# Design review: a minibinder against Synechococcus MsrB

The target is peptide methionine sulfoxide reductase MsrB from Synechococcus sp., an enzyme that repairs oxidized methionine in proteins.

Target sequence: MDRTIDDPVEASENDWRSKLTPEQFRITREGGTERAFTGAYWNHKGDGMYRCICCGAELFRSDRKFDSGTGWPSFWEGVNPEAIRTIQDVSHGMVRTEIRCAKCDSHLGHVFQDSPTPTGLRYCVNSASLDFKDKT

The site spans the target's strand residues R96, F112, Q113, R122 and C124 and several loops. These supply nonpolar surface at A36, F37, W72 and M94, alongside polar residues such as S68, T70, H92, D114 and S115.

Starting binder, 66 residues: QPLTKKEKAKLFFLYYVKNGEMTIKQYRIVLKKHYGYTDKQVDQFLEEIKKEYPEEYKEAEEHENQ

Modelled complex:
């Protein structure tokens, strides 16, 4: 069965495809964006930790979450400086900064310097990239 | 050179609304809640988008009907 896969990258992506729903895979491994106002967490108010849906790494605390009005979950700070990896994304005459899970390279969304938050930042994240765990 | 609020809102339309990741009805909500526009300003802004990006606006409208 697995002998037909000889590309290490494709073999790794087949593992993710079997563990994730198609939508989760499309977003986390293929860089997609969930439709606004449809995800589990855009208006979620629970107290706890948002973890990477792929690898379980802690990414965002609930007390850093705010309502950005965009239809996607938004945070003003990651759990620590090493949890979130950033990559420059240049398209349509705009420079955006893509954010990924530093542990497993899952696509999370983008970060913008456009909000009146303690850091001035808005981490705009796909709910499909996150798995919320209650504080308790 | 920093982008103005209006320029950011236009790029938001091109990135998310044109391709159906957000409907035009939802975009009106974003213009008010995220960008701070009044209802009248939203109407005026959408007319600007329709004039400036007519094909893109038509594409967004096609997603709205799905």
């Amino acid at each position: 069965m697995d002998r037909t896969i000889d590309d290490p990258v494709e073999a790794s992506e087949n593992d993710w495809r079997s563990k994730l729903t198609p939508e989760q895979f499309r977003i986390t491994r293929e860089g997609g964006t969930e439709r606004a106002f449809t995800g589990a967490y855009w208006n979620h108010k629970g107290d706890g930790m948002y973890r990477c849906i792929c690898c379980g790494a802690e990414l965002f605390r609930s007390d850093r979450k705010f309502d950005s009005g965009t239809g996607w979950p938004s945070f003003w700070e990651g759990v620590n400086p090493e949890a979130i990896r950033t990559i420059q994304d240049v398209s349509h005459g705009m420079v955006r900064t893509e954010i990924r899970c530093a542990k497993c390279d899952s696509h999370l969304g983008h970060v913008f310097q456009d909000s009146p938050t303690p850091t001035g930042l808005r981490y705009c994240v796909n709910s499909a990239s996150l798995d919320f765990k209650d504080k308790t | 050179q920093p982008l103005t609020k209006k320029e950011k809102a236009k790029l938001f339309f091109l990135y998310y609304v044109k391709n159906g990741e957000m409907t035009i009805k939802q975009y009106r909500i974003v213009l008010k809640k995220h960008y701070g526009y009044t209802d009248k300003q939203v109407d005026q802004f959408l007319e600007e988008i329709k004039k400036e990006y007519p094909e893109e606006y038509k594409e967004a409208e096609e997603h709205e009907n799905q």

In the binder's first helix, L11 rests on target M94, Y15 on target M94 and R96, and Y16 on target W72. In the following loop, E21 touches target T33 and forms a backbone-to-backbone hydrogen bond with target A36, while M22 lies against target A36 and W72. The second helix places Q26 on target F37, and V30 and H34 on target T70.

All structures and binding outcomes here are computed predictions, not measurements. Each trial mutates the incumbent, meaning the best design so far, and mutations always refer to the binder.

## Trial 1: H34->E

The modeled complex suggests that H34->E loosens binding relative to the incumbent. In the second helix, the original histidine lies against target T70 and hydrogen-bonds to the backbone of target S68. The glutamate variant has no reliable bound pose, so its contacts are unknown. Glutamate cannot normally donate a side-chain hydrogen bond, and its charge may sit poorly near target D114. The starting design stays.

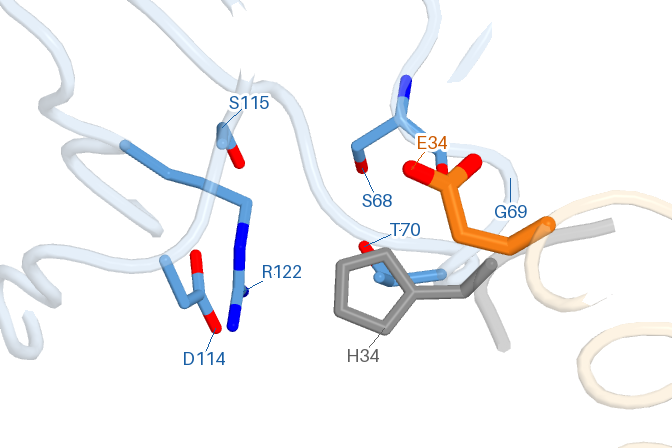
H34->E is shown near target S68, T70 and D114, with the old side chain gray, the new one orange and target residues blue. Each close-up shows one of several predicted models, with close polar atoms joined by dashes; some don't hold up in repeat predictions, and the text doesn't count them.

## Trial 2: L11->I

With L11->I in place, the binder is predicted to underperform the incumbent. Leucine in the first helix meets target M94, whereas the isoleucine variant cannot be placed on the target with confidence. The two side chains are equal in size, but isoleucine branches nearer the backbone, which may suit the helix or the methionine contact less well. Binder L11 is retained.

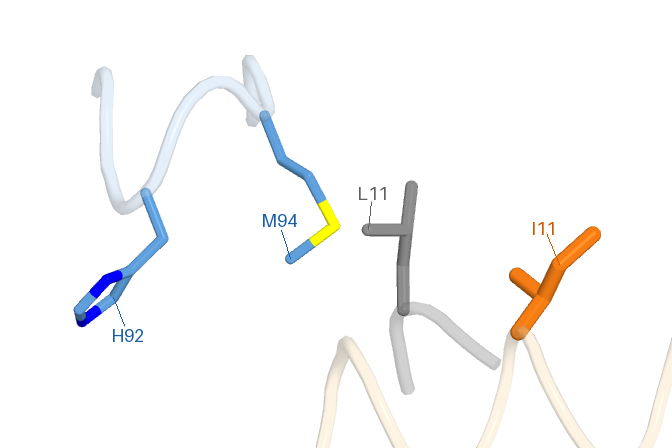
L11->I is shown with target H92 and M94.

## Trial 3: Y16->R/E21->Y

Given Y16->R/E21->Y, the binder is predicted to bind worse than the incumbent. Binder Y16 originally leans on target W72, and loop residue E21 meets target T33 and the A36 backbone. The variant's pose is uncertain. Adding a positive charge while removing a negative one may be unfavorable near target R96 and R122, but neither mutation can be blamed individually. Both are dropped.

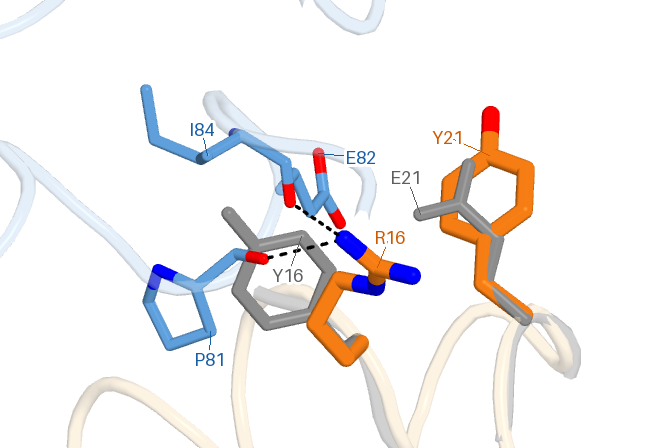
Y16->R/E21->Y is shown with target P81, E82 and I84, with the old binder laid onto the new pose.

## Trial 4: Y16->F

Against the incumbent, the Y16->F variant is predicted to be about an equally good binder. Phenylalanine keeps the contact with target W72 and adds target F112. Elsewhere, binder E21 reaches target W72 and forms a salt bridge with target R96, and binder Q26 meets target A36. These additions bring no clear benefit, although the result suggests that the tyrosine hydroxyl is dispensable here. The incumbent stands.

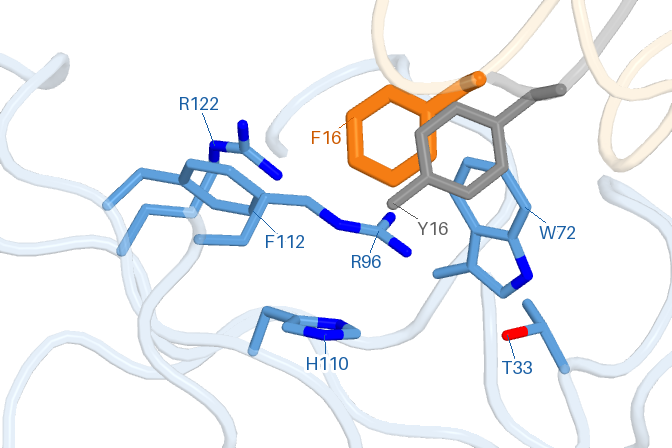
Y16->F is shown among target W72, R96, F112 and R122.

## Trial 5: Y15->L/Q26->Y

Modeling suggests that Y15->L/Q26->Y weakens binding compared with the incumbent. Beforehand, binder Y15 covers target M94 and R96, and binder Q26 touches target F37. Afterward, no dependable pose emerges. Leucine may offer too little flat surface in the first helix, or tyrosine may crowd the second helix's contact, and the paired change cannot separate these possibilities. Neither is kept.

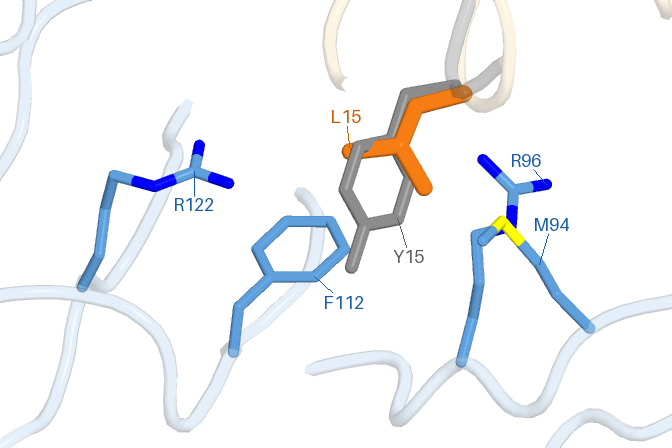
Y15->L is shown with target M94, R96, F112 and R122, with the old binder superimposed on the new pose.

## Trial 6: Q26->M

Carrying Q26->M, the binder is expected to fall short of the incumbent. Methionine looks like a reasonable partner for target F37, which the glutamine touches, yet the variant has no trustworthy placement. With tyrosine also part of a losing pair, the polar amide may matter at binder position 26, though the contact with target F37 does not explain why. Glutamine stays.

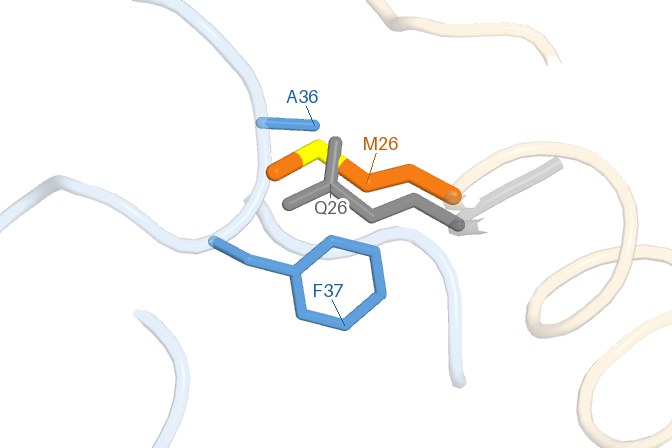
Q26->M is shown beside target A36 and F37.

## Trial 7: H34->R/H63->Y

If the binder is given H34->R/H63->Y, it is predicted to bind better than the incumbent. Arginine preserves the histidine's contacts with target T70 and the S68 backbone. It also touches target G69, forms a salt bridge with target D114, and hydrogen-bonds to the D114 backbone and to target S115. Elsewhere, binder Y15 gains a backbone hydrogen bond to target R96, while binder Y16 hydrogen-bonds to target R122 and touches target C124.

Binder position 63, in the fourth helix, has no persistent target contact before or after. The arginine's long reach and positive charge are therefore the likelier explanation, despite the like charge of target R122 nearby, but the trial does not isolate that mutation. Both mutations enter the incumbent.

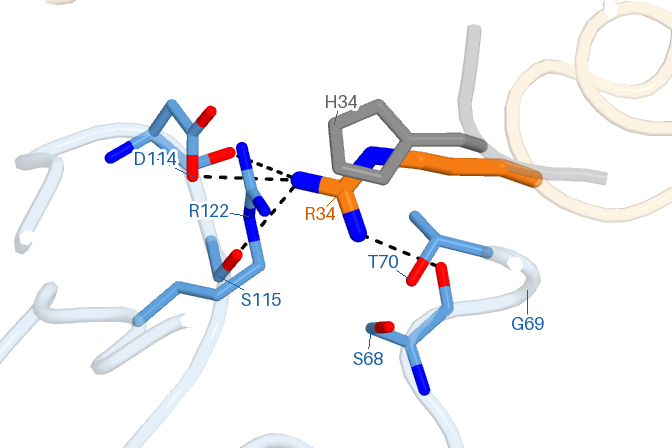
H34->R is shown with target S68, T70, D114, S115 and R122.

## Trial 8: F12->I

Compared with the incumbent, the F12->I variant is predicted to be the stronger binder. Phenylalanine in the first helix lies on target T70, whereas isoleucine only grazes target R122. Binder Q26 gains contact with target A36, and binder V30 takes over from binder R34 against target G69. Since the new residue contributes little directly, removing the bulky ring may let the second helix settle more comfortably. The mutation is carried forward.

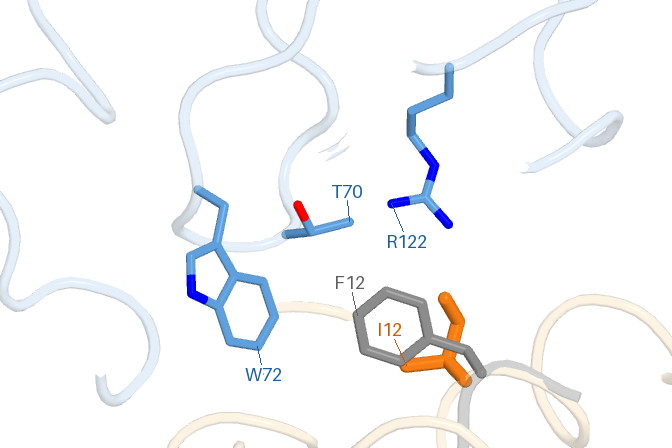
F12->I is shown near target T70, W72 and R122.

## Trial 9: Y16->E

The modeled complex indicates that Y16->E binds far more loosely than the incumbent. Tyrosine sits against target W72, F112 and C124 and hydrogen-bonds to target R122, while glutamate keeps only W72. Binder Y15 loses its backbone hydrogen bond to target R96, and binder K18 and N19 lose hold of target H92. New contacts from binder Y15 to target V95 and from binder R34 to target R122 do not compensate. Burying a carboxylate among aromatic residues is probably costly, even with arginines nearby. The mutation is rejected.

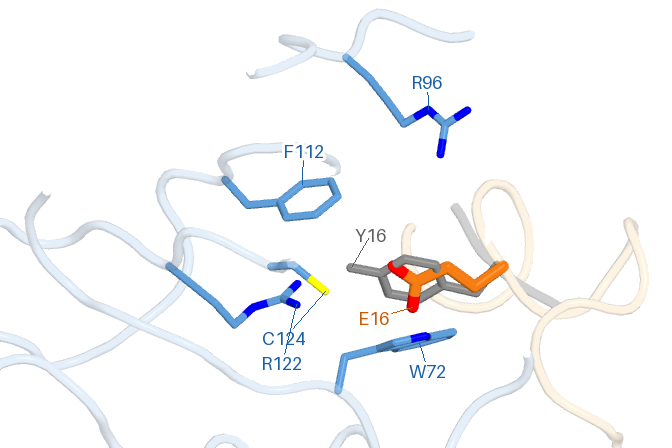
Y16->E is shown among target W72, F112, R122 and C124.

## Trial 10: Y16->H/N19->L

With Y16->H/N19->L in place, the binder outperforms the incumbent in the prediction. Histidine keeps a ring against target W72 and F112 but gives up the tyrosine's contacts with target C124 and R122. At the end of the first helix, asparagine touches only target H92, while leucine also reaches target M94. A compact ring and wider nonpolar coverage could each help, and their shares are unresolved here. Both mutations are adopted.

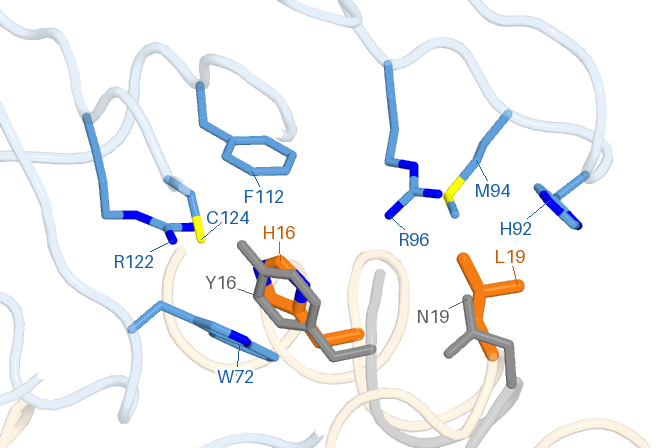
Y16->H/N19->L is shown with target W72, H92, M94 and F112.

## Trial 11: H16->D/Y63->H

Given H16->D/Y63->H, the binder is expected to bind slightly worse than the incumbent. Aspartate retains target W72 but loses target F112, and binder position 63 remains off the interface. Binder K8 gains target D114, but binder Y15 loses its backbone hydrogen bond to target R96, and binder M22 and Q26 part from target T70 and A36, respectively. This echoes the glutamate trial and suggests that an acid suits binder position 16 poorly, although the contacts do not explain the much milder penalty. The incumbent is unchanged.

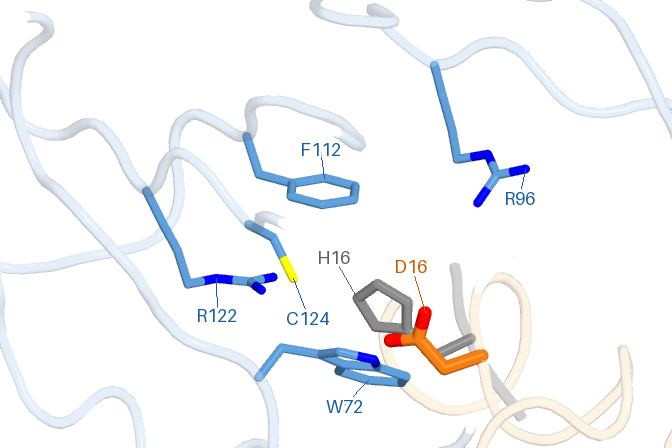
H16->D is shown near target W72, R96, F112 and R122.

## Trial 12: H16->Y/Y63->F

Versus the incumbent, the modeled H16->Y/Y63->F variant is probably the weaker binder. Tyrosine keeps target W72 and F112 and recovers target C124 and the hydrogen bond to target R122. Binder K8 also meets target D114. However, binder G20 loses its backbone hydrogen bond to target R35, and binder M22 leaves target T70. Neither ring at binder position 63 steadily touches the target. The larger residue at position 16 may displace the binder's loop, but this is tentative with paired mutations and an uncertain outcome. Neither is adopted.

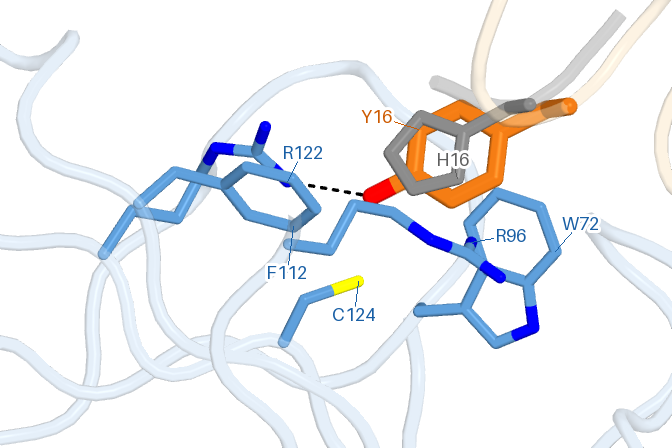
H16->Y is shown with target W72, F112, R122 and C124.

## Trial 13: Q41->E/Y63->H

The modeled complex suggests that Q41->E/Y63->H leaves binding about where the incumbent has it. These positions, in the third and fourth helices, make no lasting target contact in either form, and the only gain is binder Q26 touching target R35. The tie supports the inference that binder Y63 adds little and that the arginine accounts for trial 7. The incumbent keeps Q41 and Y63.

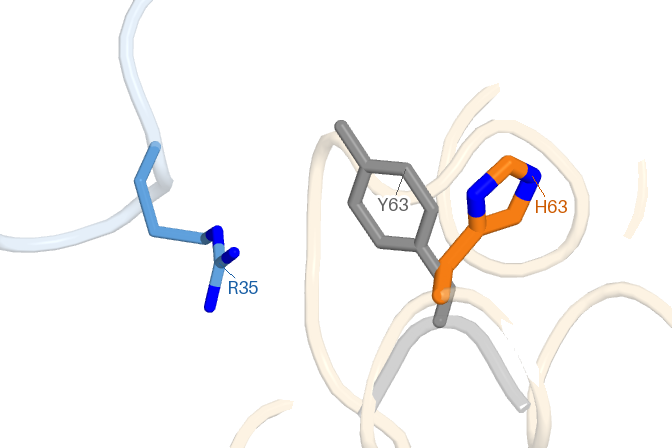
Y63->H is shown with target R35.

## Trial 14: Y15->Q

With Y15->Q, the binder is predicted to roughly match the incumbent. Glutamine preserves the backbone hydrogen bond to target R96 and the contact with target F112, while its side chain rests on target M94 in place of R96. Binder Q66 gains a backbone hydrogen bond to target R35, and binder M22 and V30 lose target T70 and G69, respectively. A ring thus appears optional at binder position 15 in this background, so ring loss alone is a doubtful explanation for trial 5. Tyrosine stays.

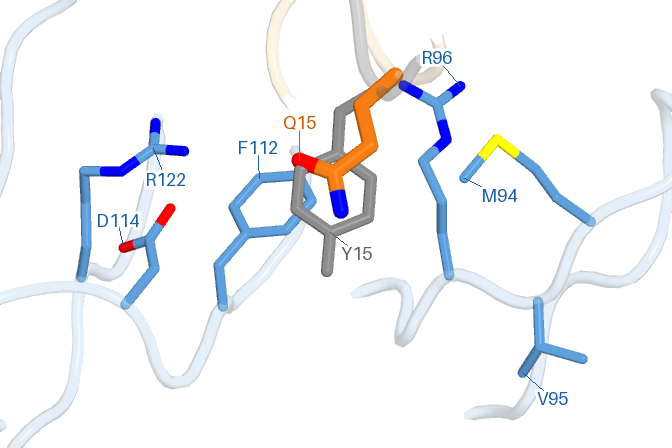
Y15->Q is shown among target M94, R96 and F112.

## Trial 15: K8->Y

If the binder receives K8->Y, it is expected to bind slightly better than the incumbent. Lysine, early in the first helix, only brushes target D114, whereas tyrosine lies against it. A ring may provide a steadier surface than the flexible lysine, which forms no salt bridge there despite its complementary charge. The mutation is kept.

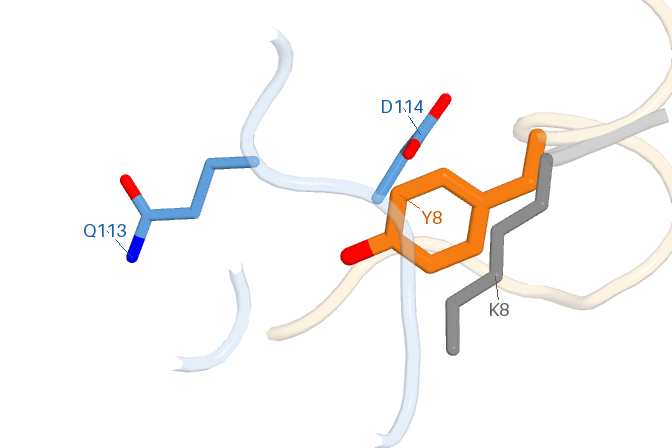
K8->Y is shown beside target Q113 and D114.

## Trial 16: Y15->W

Relative to the incumbent, the Y15->W variant is computed to be the stronger binder. Tryptophan keeps the backbone hydrogen bond to target R96 and the packing against target R96 and F112, while trading target M94 for D114. The broader indole plausibly covers this surface more fully than tyrosine or glutamine, and aromatic faces generally pair well with arginine. The mutation joins the incumbent.

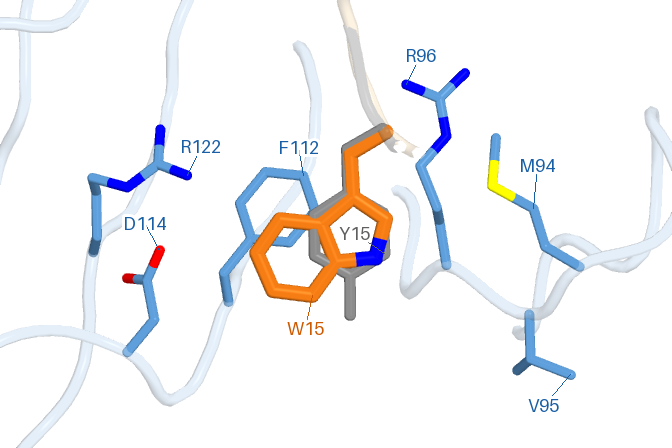
Y15->W is shown with target M94, R96, F112 and D114.

## Trial 17: L14->R

Modeling suggests that L14->R loosens binding compared with the incumbent. Both side chains merely skim target M94 from the first helix, and binder Q66 gains a backbone hydrogen bond to target R35. These contacts do not account for the decline. Leucine is retained.

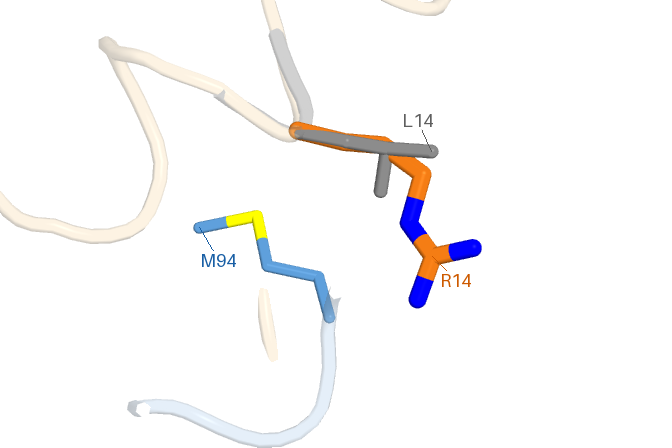
L14->R is shown beside target M94.

## The final design and what the target wants

The best design is the incumbent from trial 16, carrying K8->Y/F12->I/Y15->W/Y16->H/N19->L/H34->R/H63->Y. It is predicted to bind far better than the starting design, with a confidently modeled interface.

Final sequence: QPLTKKEYAKLIFLWHVKLGEMTIKQYRIVLKKRYGYTDKQVDQFLEEIKKEYPEEYKEAEEYENQ

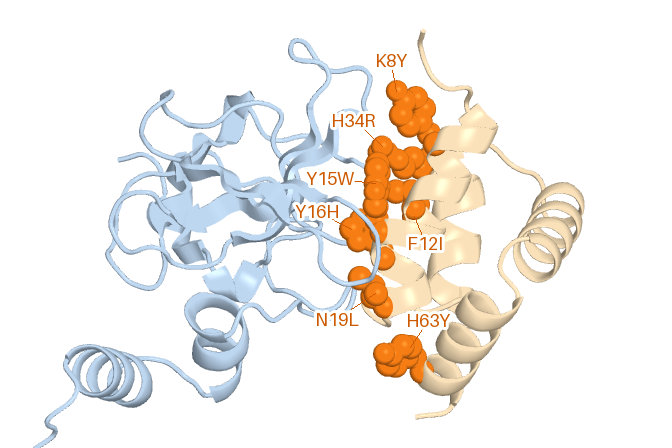
The final complex shows the target in pale blue and the binder in pale orange, with side chains that differ from the start as orange spheres.

In the binder's first helix, the predictions favor a broad aromatic at position 15, against target R96, F112 and D114, and a ring at 16, probably best histidine, against target W72 and F112. That histidine is favored together with leucine at 19, which covers target H92 and M94. Isoleucine is preferred to phenylalanine at binder position 12, and tyrosine at 8 adds a little against target D114.

In the binder's loop, the favored design keeps backbone hydrogen bonds from G20 and E21 to target R35 and A36, a salt bridge from E21 to target R96, and nonpolar M22 against target A36, T70 and W72, though none of these is tested alone. In the second helix, the predictions favor glutamine at 26, which finally hydrogen-bonds to the target A36 backbone, and, by inference, arginine at 34, linking target S68, D114 and S115. Between them, binder V30 rests on target F37, G69 and T70.

The predictions disfavor acids at binder positions 16 and 34, isoleucine at 11, arginine at 14 and methionine at 26. Binder positions 41 and 63 appear to offer little.